Target, ribosome-binding factor A from the Patescibacteria group: MSRMEQVNELLRGELANLISREITLDNGLITIIYVKCSPNLNQATVGISVLPETMSGTALRALRKHSSGFSGILKKKISLKFIPKFRWVVDSQERYAVEIDNAINEINKRDD

Starting design, a 63-residue minibinder: DEEESEEDKEENIENLIKRLKRLHKILIKVLASGDDDDESKKEMKQIIRLFILHFIELAKVLQ

In silico complex, binder last:
């Protein structure tokens, strides 16, 4: 696993925990699908999935409201030299959807 | 790069289980509605994909 992949995974885990503690969606769930830091670590794109999809706007507003607080907490908790600025985007589950679609396609091959 | 303690690993597992429990509640709610339109089918696919993702993540942590 590369250095950048290690940073991405560290941030994904830590942000997932922070979201679980700090953000409550009534009958909803925010899941982090990926983190992609810029090479200079000044910005990170955070792809999220929101259940139900109709809560995506509410989820983005809550995440944006908490972004600076999350950065402050992470500065104290983890030993990264830089904590990137987070850019929250709703990911239509493309990353893991590809992996699942591949598994479904293998099942369909059995139908021959 | 972070040196993770056993307490941090256990916290990660606990948080994964909390998300799985929330996902389970959402699944029950969707199944109880009984809707069979395209939007409900799309939501069910999303729920199943998230279960799979969370189980994969749990398996990684348990290694």
């Amino acid at each position: 696993m590369s250095r950048m992949e290690q940073v991405n995974e560290l941030l994904r885990g830590e942000l997932a925990n922070l979201i679980s503690r700090e953000i409550t969606l009534d009958n909803g769930l925010i899941t982090i699908i990926y983190v992609k830091c810029s090479p200079n670590l000044n910005q990170a794109t955070v792809g999220i999935s929101v259940l139900p999809e109709t809560m995506s706007g509410t989820a983005l507003r809550a995440l944006r409201k908490h972004s600076s607080g999350f950065s402050g907490i992470l500065k104290k908790k983890i030993s990264l030299k830089f904590i990137p600025k987070f850019r929250w985007v709703v990911d239509s589950q493309e990353r893991y959807a590809v992996e699942i679609d591949n598994a479904i396609n293998e099942i369909n091959k059995r139908d021959d | 790069d972070e040196e993770e303690s056993e307490e941090d690993k256990e916290e990660n597992i606990e948080n994964l289980i909390k998300r799985l429990k929330r996902l389970h509640k959402i699944l029950i709610k969707v199944l109880a509605s009984g809707d069979d339109d395209d939007e409900s089918k799309k939501e069910m696919k999303q729920i199943i994909r998230l279960f799979i993702l969370h189980f994969i993540e749990l398996a990684k942590v348990l290694q």

The site centres on target L29, T31 and L51, flanked by a polar helical surface (E9, R12, N17, S20, R21) and a helix bearing Y96 and I100. Binder helix 1 runs from target N17 and R21 to L29 and L51, while helix 2 covers target T31, L51, Y96 and I100. All structures and effects on binding described here are computed, not measured. Each step mutates the working design, the best binder so far.

## Step 1: E4->F

In this binder, E4->F is predicted to leave binding essentially unaltered. The loop glutamate has no steady partner, whereas phenylalanine rests against target L10 and I78. This added hydrophobic contact brings no evident benefit, and the mutation is set aside.

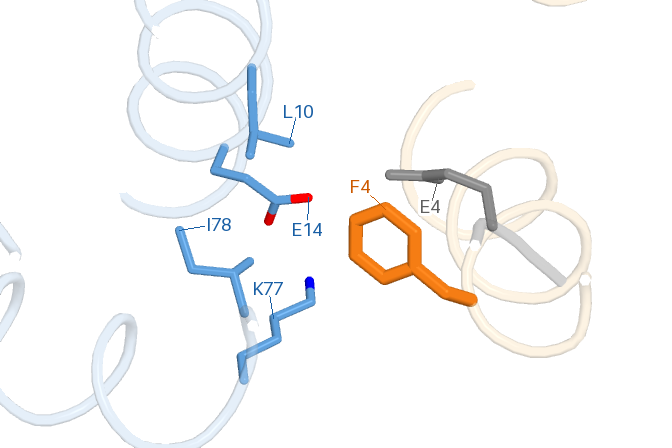
E4->F near target L10, E14, K77 and I78, with the old side chain gray, the new one orange and target residues blue. Throughout, dashed lines are the polar contacts of just the one model drawn; the discussion ignores those that don't recur across predictions.

## Step 2: F51->M, E57->Q

Versus the working design, the F51->M, E57->Q variant is predicted to be the weaker binder. It cannot be placed reliably and is dropped. Binder F51 has no steady target contact, but E57, also in helix 2, pairs with target R12. Neutralizing that salt bridge may be costly, although neither mutation is isolated.

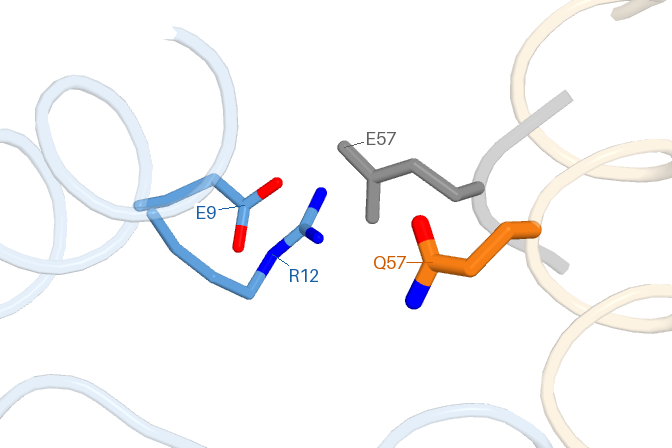
E57->Q beside target E9 and R12.

## Step 3: V30->A, K42->R

The modelled effect of V30->A with K42->R on binding is neutral. Position 30 in helix 1 stays off the interface, and arginine in helix 2 preserves lysine's positive charge and salt bridge to target E53. Neither mutation is kept.

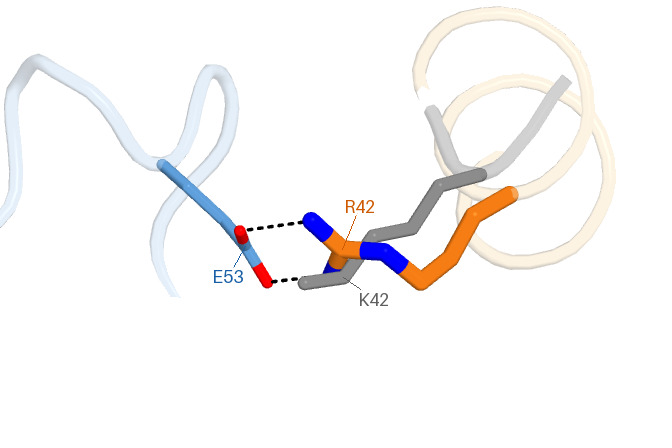
K42->R beside target E53.

## Step 4: D1->Q, L53->H

Two changes are made to the binder: D1->Q and L53->H. The predicted outcome is an improvement, and both are carried forward. Position 1 remains unengaged, while position 53 in helix 2 shifts from target Y96 to T31. Histidine may suit this more polar neighbour, though its contribution is not tested alone.

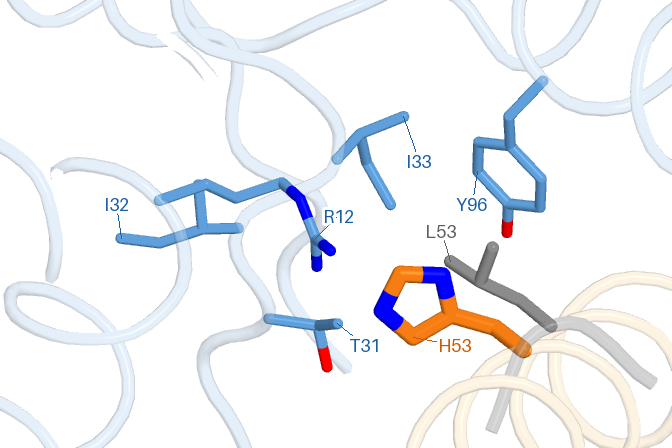
L53->H among target R12, T31, I32, I33 and Y96.

## Step 5: E11->Y, H54->Q

The computed binding outcome for E11->Y with H54->Q, relative to the working design, is a loss. The complex becomes uncertain, and both are discarded. Tyrosine cannot reproduce the salt bridges from binder E11 to target R21 and K77, and glutamine removes the ring lying against target T31. Either could be responsible.

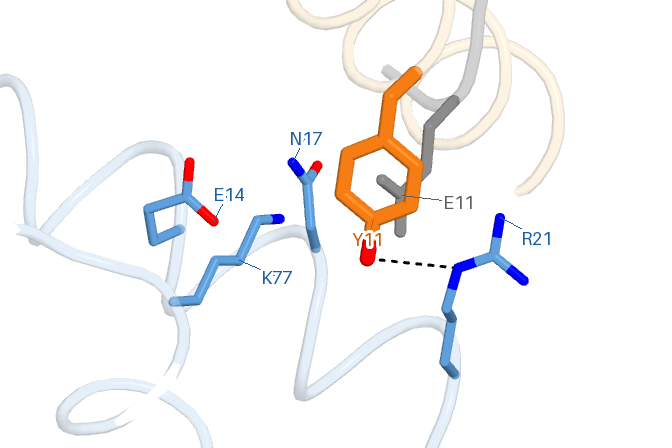
E11->Y near target E14, N17, R21 and K77.

## Step 6: Q46->Y, E57->D

In our computational screen, Q46->Y with E57->D is predicted to weaken binding, and neither is retained. Tyrosine keeps glutamine's contacts with target S49 and L51 and adds Q93 and Y96, but loses the hydrogen bond to the target V50 backbone. Binder I47 also leaves target L51, suggesting that the ring disturbs nearby packing. The shorter aspartate still pairs with target R12.

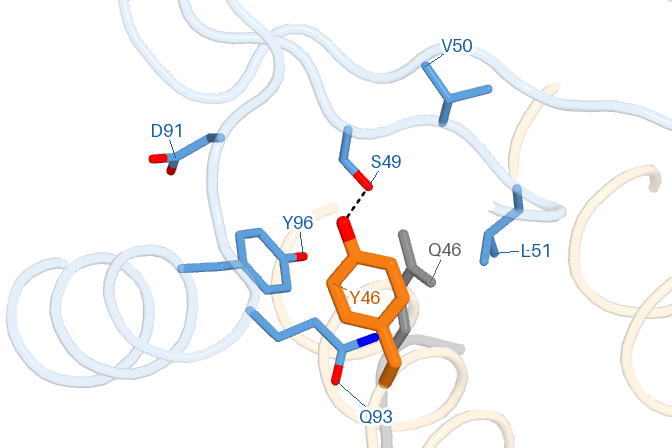
Q46->Y among target S49, V50, L51, Q93 and Y96.

## Step 7: R19->Q

In this binder, R19->Q makes little difference to predicted binding. The helix 1 arginine touches target A16 and L29 and hydrogen-bonds to S20 and the A16 backbone. Glutamine instead bonds to the target I30 backbone, perhaps an even exchange. R19 stays.

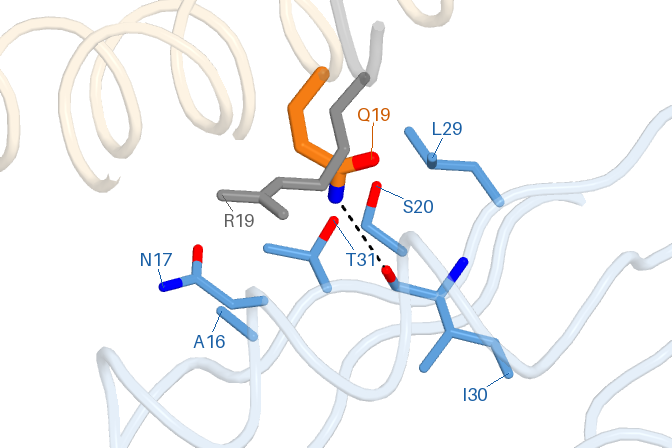
R19->Q near target A16, S20, L29 and I30.

## Step 8: E43->Y, H53->T

Against the working design, the E43->Y, H53->T variant is expected to bind more weakly. No dependable arrangement emerges, and it is rejected. Binder E43 only grazes target L51 and P52, while H53 lies against target T31. An aromatic ring at the rim may fit poorly, or threonine may be too short to replace histidine.

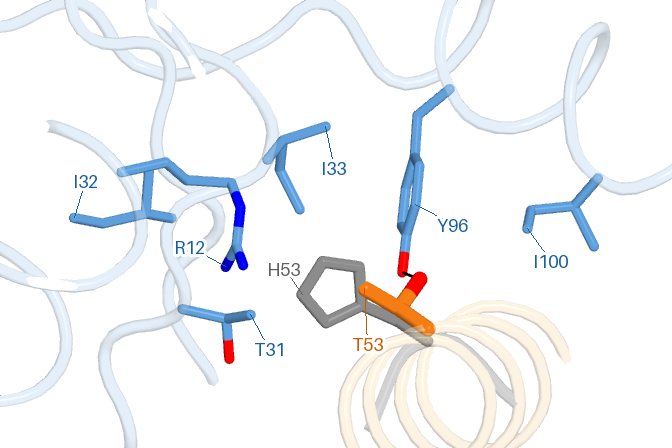
H53->T among target R12, T31, I32, I33 and Y96.

## Step 9: I26->T, Q46->N

The predicted effect of I26->T with Q46->N is strongly negative. The binder's placement is unresolved, and neither is kept. Both original residues lean on target L51, with Q46 also hydrogen-bonding to target S49 and V50. Threonine offers less hydrophobic surface and asparagine less reach, so both helices may lose their hold here.

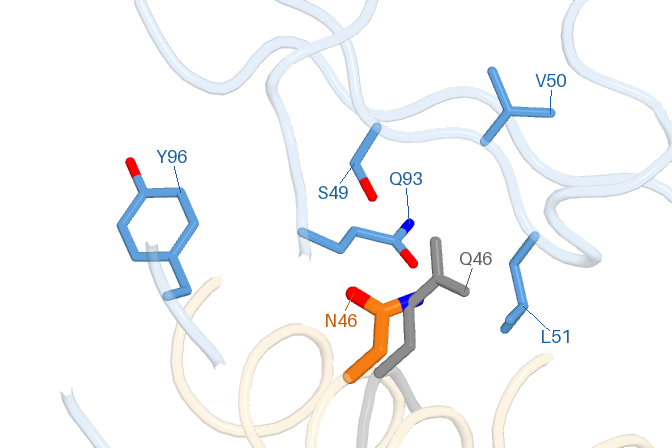
Q46->N near target S49, V50, L51, Q93 and Y96.

## Step 10: E43->W

One change is made to helix 2: E43->W. The predicted outcome is a steep decline, with no trustworthy pose, so E43 remains. Its glancing contact with target L51 and P52 does not explain so large an effect. Together with step 8, the result suggests that this position tolerates aromatic replacements poorly.

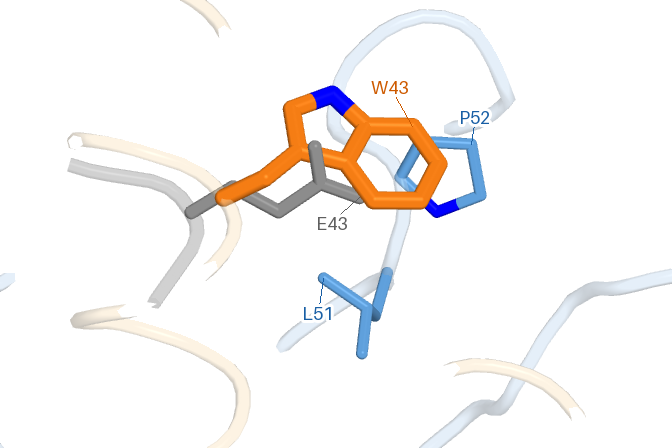
E43->W beside target L51 and P52.

## Step 11: K25->L, L50->N

The modelled outcome for K25->L with L50->N, compared with the working design, is a large loss. The variant lacks a well-defined binding mode and is dropped. Binder K25 merely brushes target N27, whereas L50 sits against target T31, L51 and Y96. A polar amide in this largely hydrophobic patch is the likelier cause.

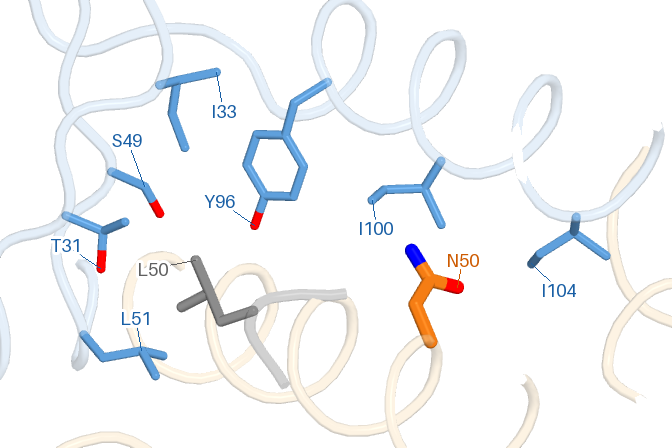
L50->N, superposed on the earlier pose, with target T31, L51, Y96 and I100.

## Step 12: Q1->S, Q46->K

In our screen, Q1->S with Q46->K is predicted to strengthen binding, and both join the working design. Position 1 still has no steady partner. Lysine gives up the hydrogen bond to target S49, keeps the V50 backbone bond and L51 packing, and adds a salt bridge to target E53. Its long, flexible chain plausibly lets it combine packing with charge pairing.

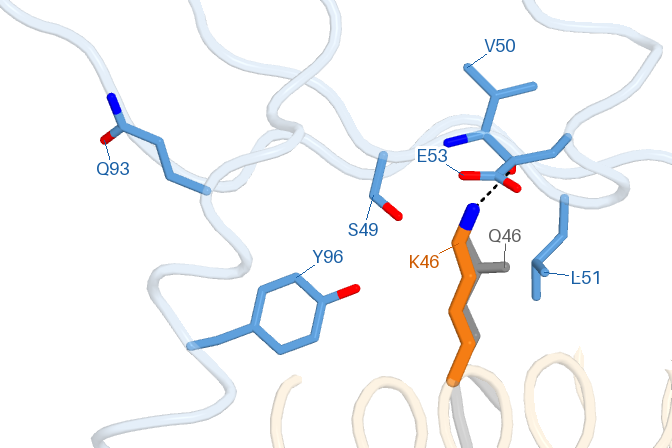
Q46->K among target S49, V50, L51 and E53.

## Step 13: L23->Y

In this binder, L23->Y sharply reduces predicted binding. The helix 1 leucine meets target L29, whereas the tyrosine variant cannot be positioned with confidence. The larger, hydroxyl-bearing ring probably fits this aliphatic contact poorly, and L23 is retained.

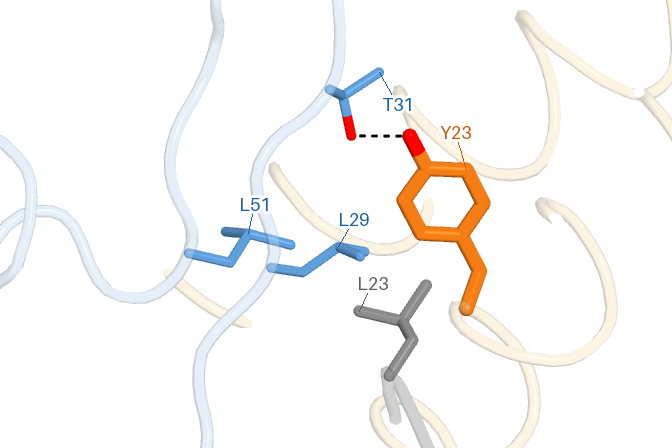
L23->Y near target L29, T31 and L51.

## Step 14: E2->L, E4->M

Versus the working design, the E2->L, E4->M variant is predicted to be the stronger binder, and it is adopted. Neither loop glutamate engages the target steadily. Leucine now settles against target R3, Q6, V7, L10 and L80, and methionine covers target G13. These nonpolar side chains appear to extend the interface, though their contributions are not separated. Binder D8 also gains bonds to target N17 and K77, while approaching the like-charged E14.

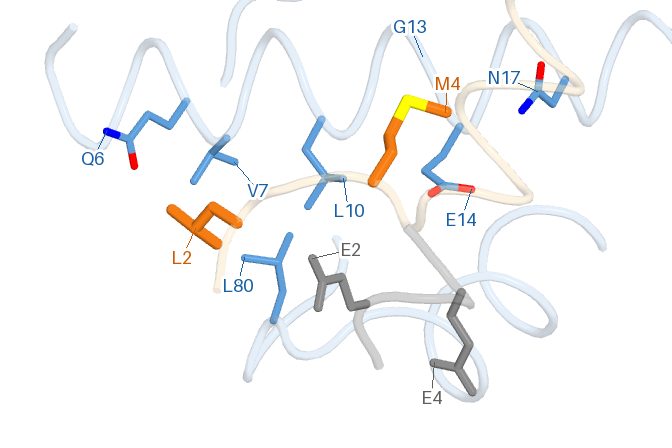
E2->L and E4->M, with the binders superposed, near target Q6, V7, L10, G13 and L80.

## Step 15: S1->L, R19->Y

The computed effect of S1->L with R19->Y is strongly negative. The pose is uncertain, and both are discarded. Binder S1 has no steady contact, but R19 now touches target L29 and hydrogen-bonds to T31 and the I30 backbone. Since glutamine is tolerated in step 7, position 19 may need a flexible polar chain more than a charge.

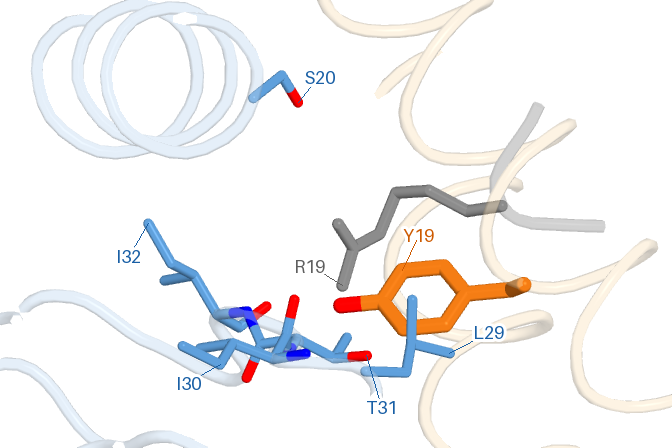
R19->Y, superposed on the earlier pose, with target S20, L29, I30, T31 and I32.

## Step 16: D8->S

A change is made to helix 1: D8->S. The predicted outcome is an improvement, and serine is carried forward. It replaces the salt bridge to target K77 with hydrogen bonds to both K77 and E14, keeping the backbone bond to target N17. Turning repulsion from E14 into a hydrogen bond probably helps. Elsewhere, binder R49 gains a salt bridge to target D101.

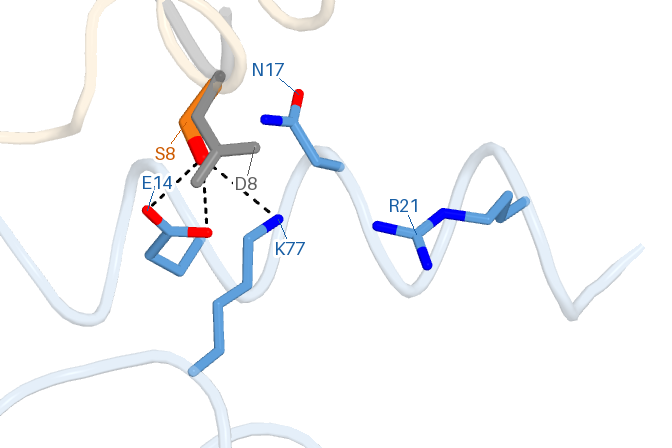
D8->S near target E14, N17, R21 and K77.

## Step 17: N15->S, L23->Q

The predicted outcome for N15->S with L23->Q, relative to the working design, is a large loss, and neither is kept. Position 15 switches its hydrogen bond from target N17 to S20. Glutamine still touches target L29 but offers it a polar group, and binder R19 loses its bonds to target I30 and T31. Together, these changes suggest a less well seated helix 1.

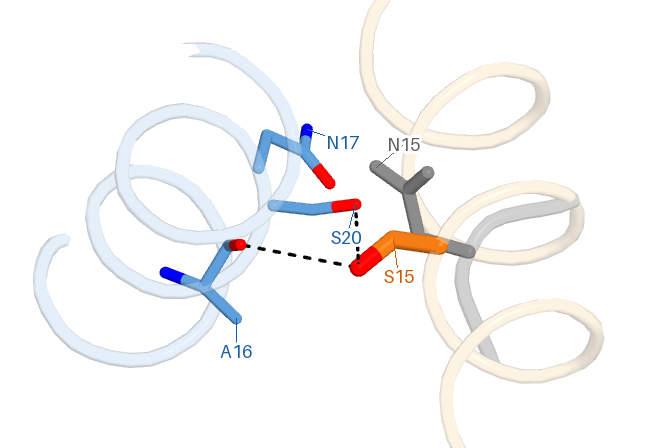
N15->S beside target A16, N17 and S20.

## Step 18: L50->G, E57->G

In our screen, L50->G with E57->G is predicted to weaken binding greatly. No reliable complex is obtained, and both are rejected. The mutations remove leucine's packing against target T31 and L51 and glutamate's salt bridge to target R12. The flexible glycines may also destabilize helix 2.

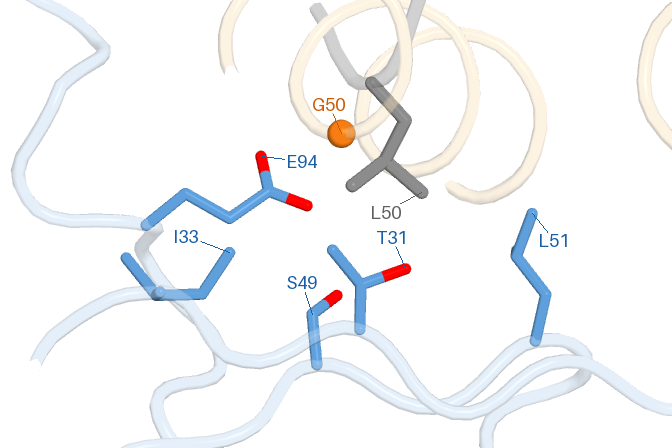
L50->G, superposed on the earlier pose, with target T31, I33, S49, L51 and E94.

## Final design

The best design overall is: SLEMSEESKEENIENLIKRLKRLHKILIKVLASGDDDDESKKEMKKIIRLFIHHFIELAKVLQ

It carries D1->S, E2->L, E4->M, D8->S, Q46->K and L53->H. It is predicted to bind far better than the starting design, with a confidently modelled interface.

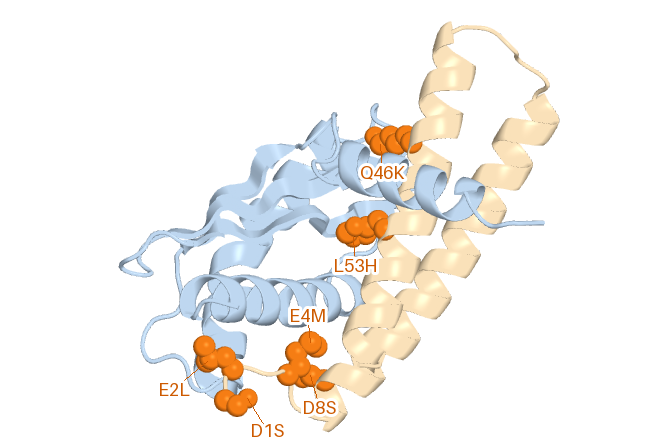
The final complex, with the target pale blue, the binder pale orange and side chains that differ from the start as orange spheres.

The predictions favor an aliphatic centre, with binder L23, I26, I47 and L50 covering target L29, T31 and L51, extended by nonpolar residues at binder positions 2 and 4. Around it they favor matched polar groups: serine at 8 for target E14 and K77, asparagines at 12 and 15 for target N17, a flexible hydrogen-bond donor at 19, lysine at 46 for target V50 and E53, and histidine at 53, which ends up against target I32, I33 and Y96. Binder E11 and E57 supply salt bridges to target R21 and R12, although neither is tested alone.

The predictions disfavor tyrosine at binder position 23 and tryptophan at 43. With less certainty, because the mutations come in pairs, they also disfavor tyrosine at 19, 43 or 46, polar replacements at 23, 26 or 50, and glycines within helix 2.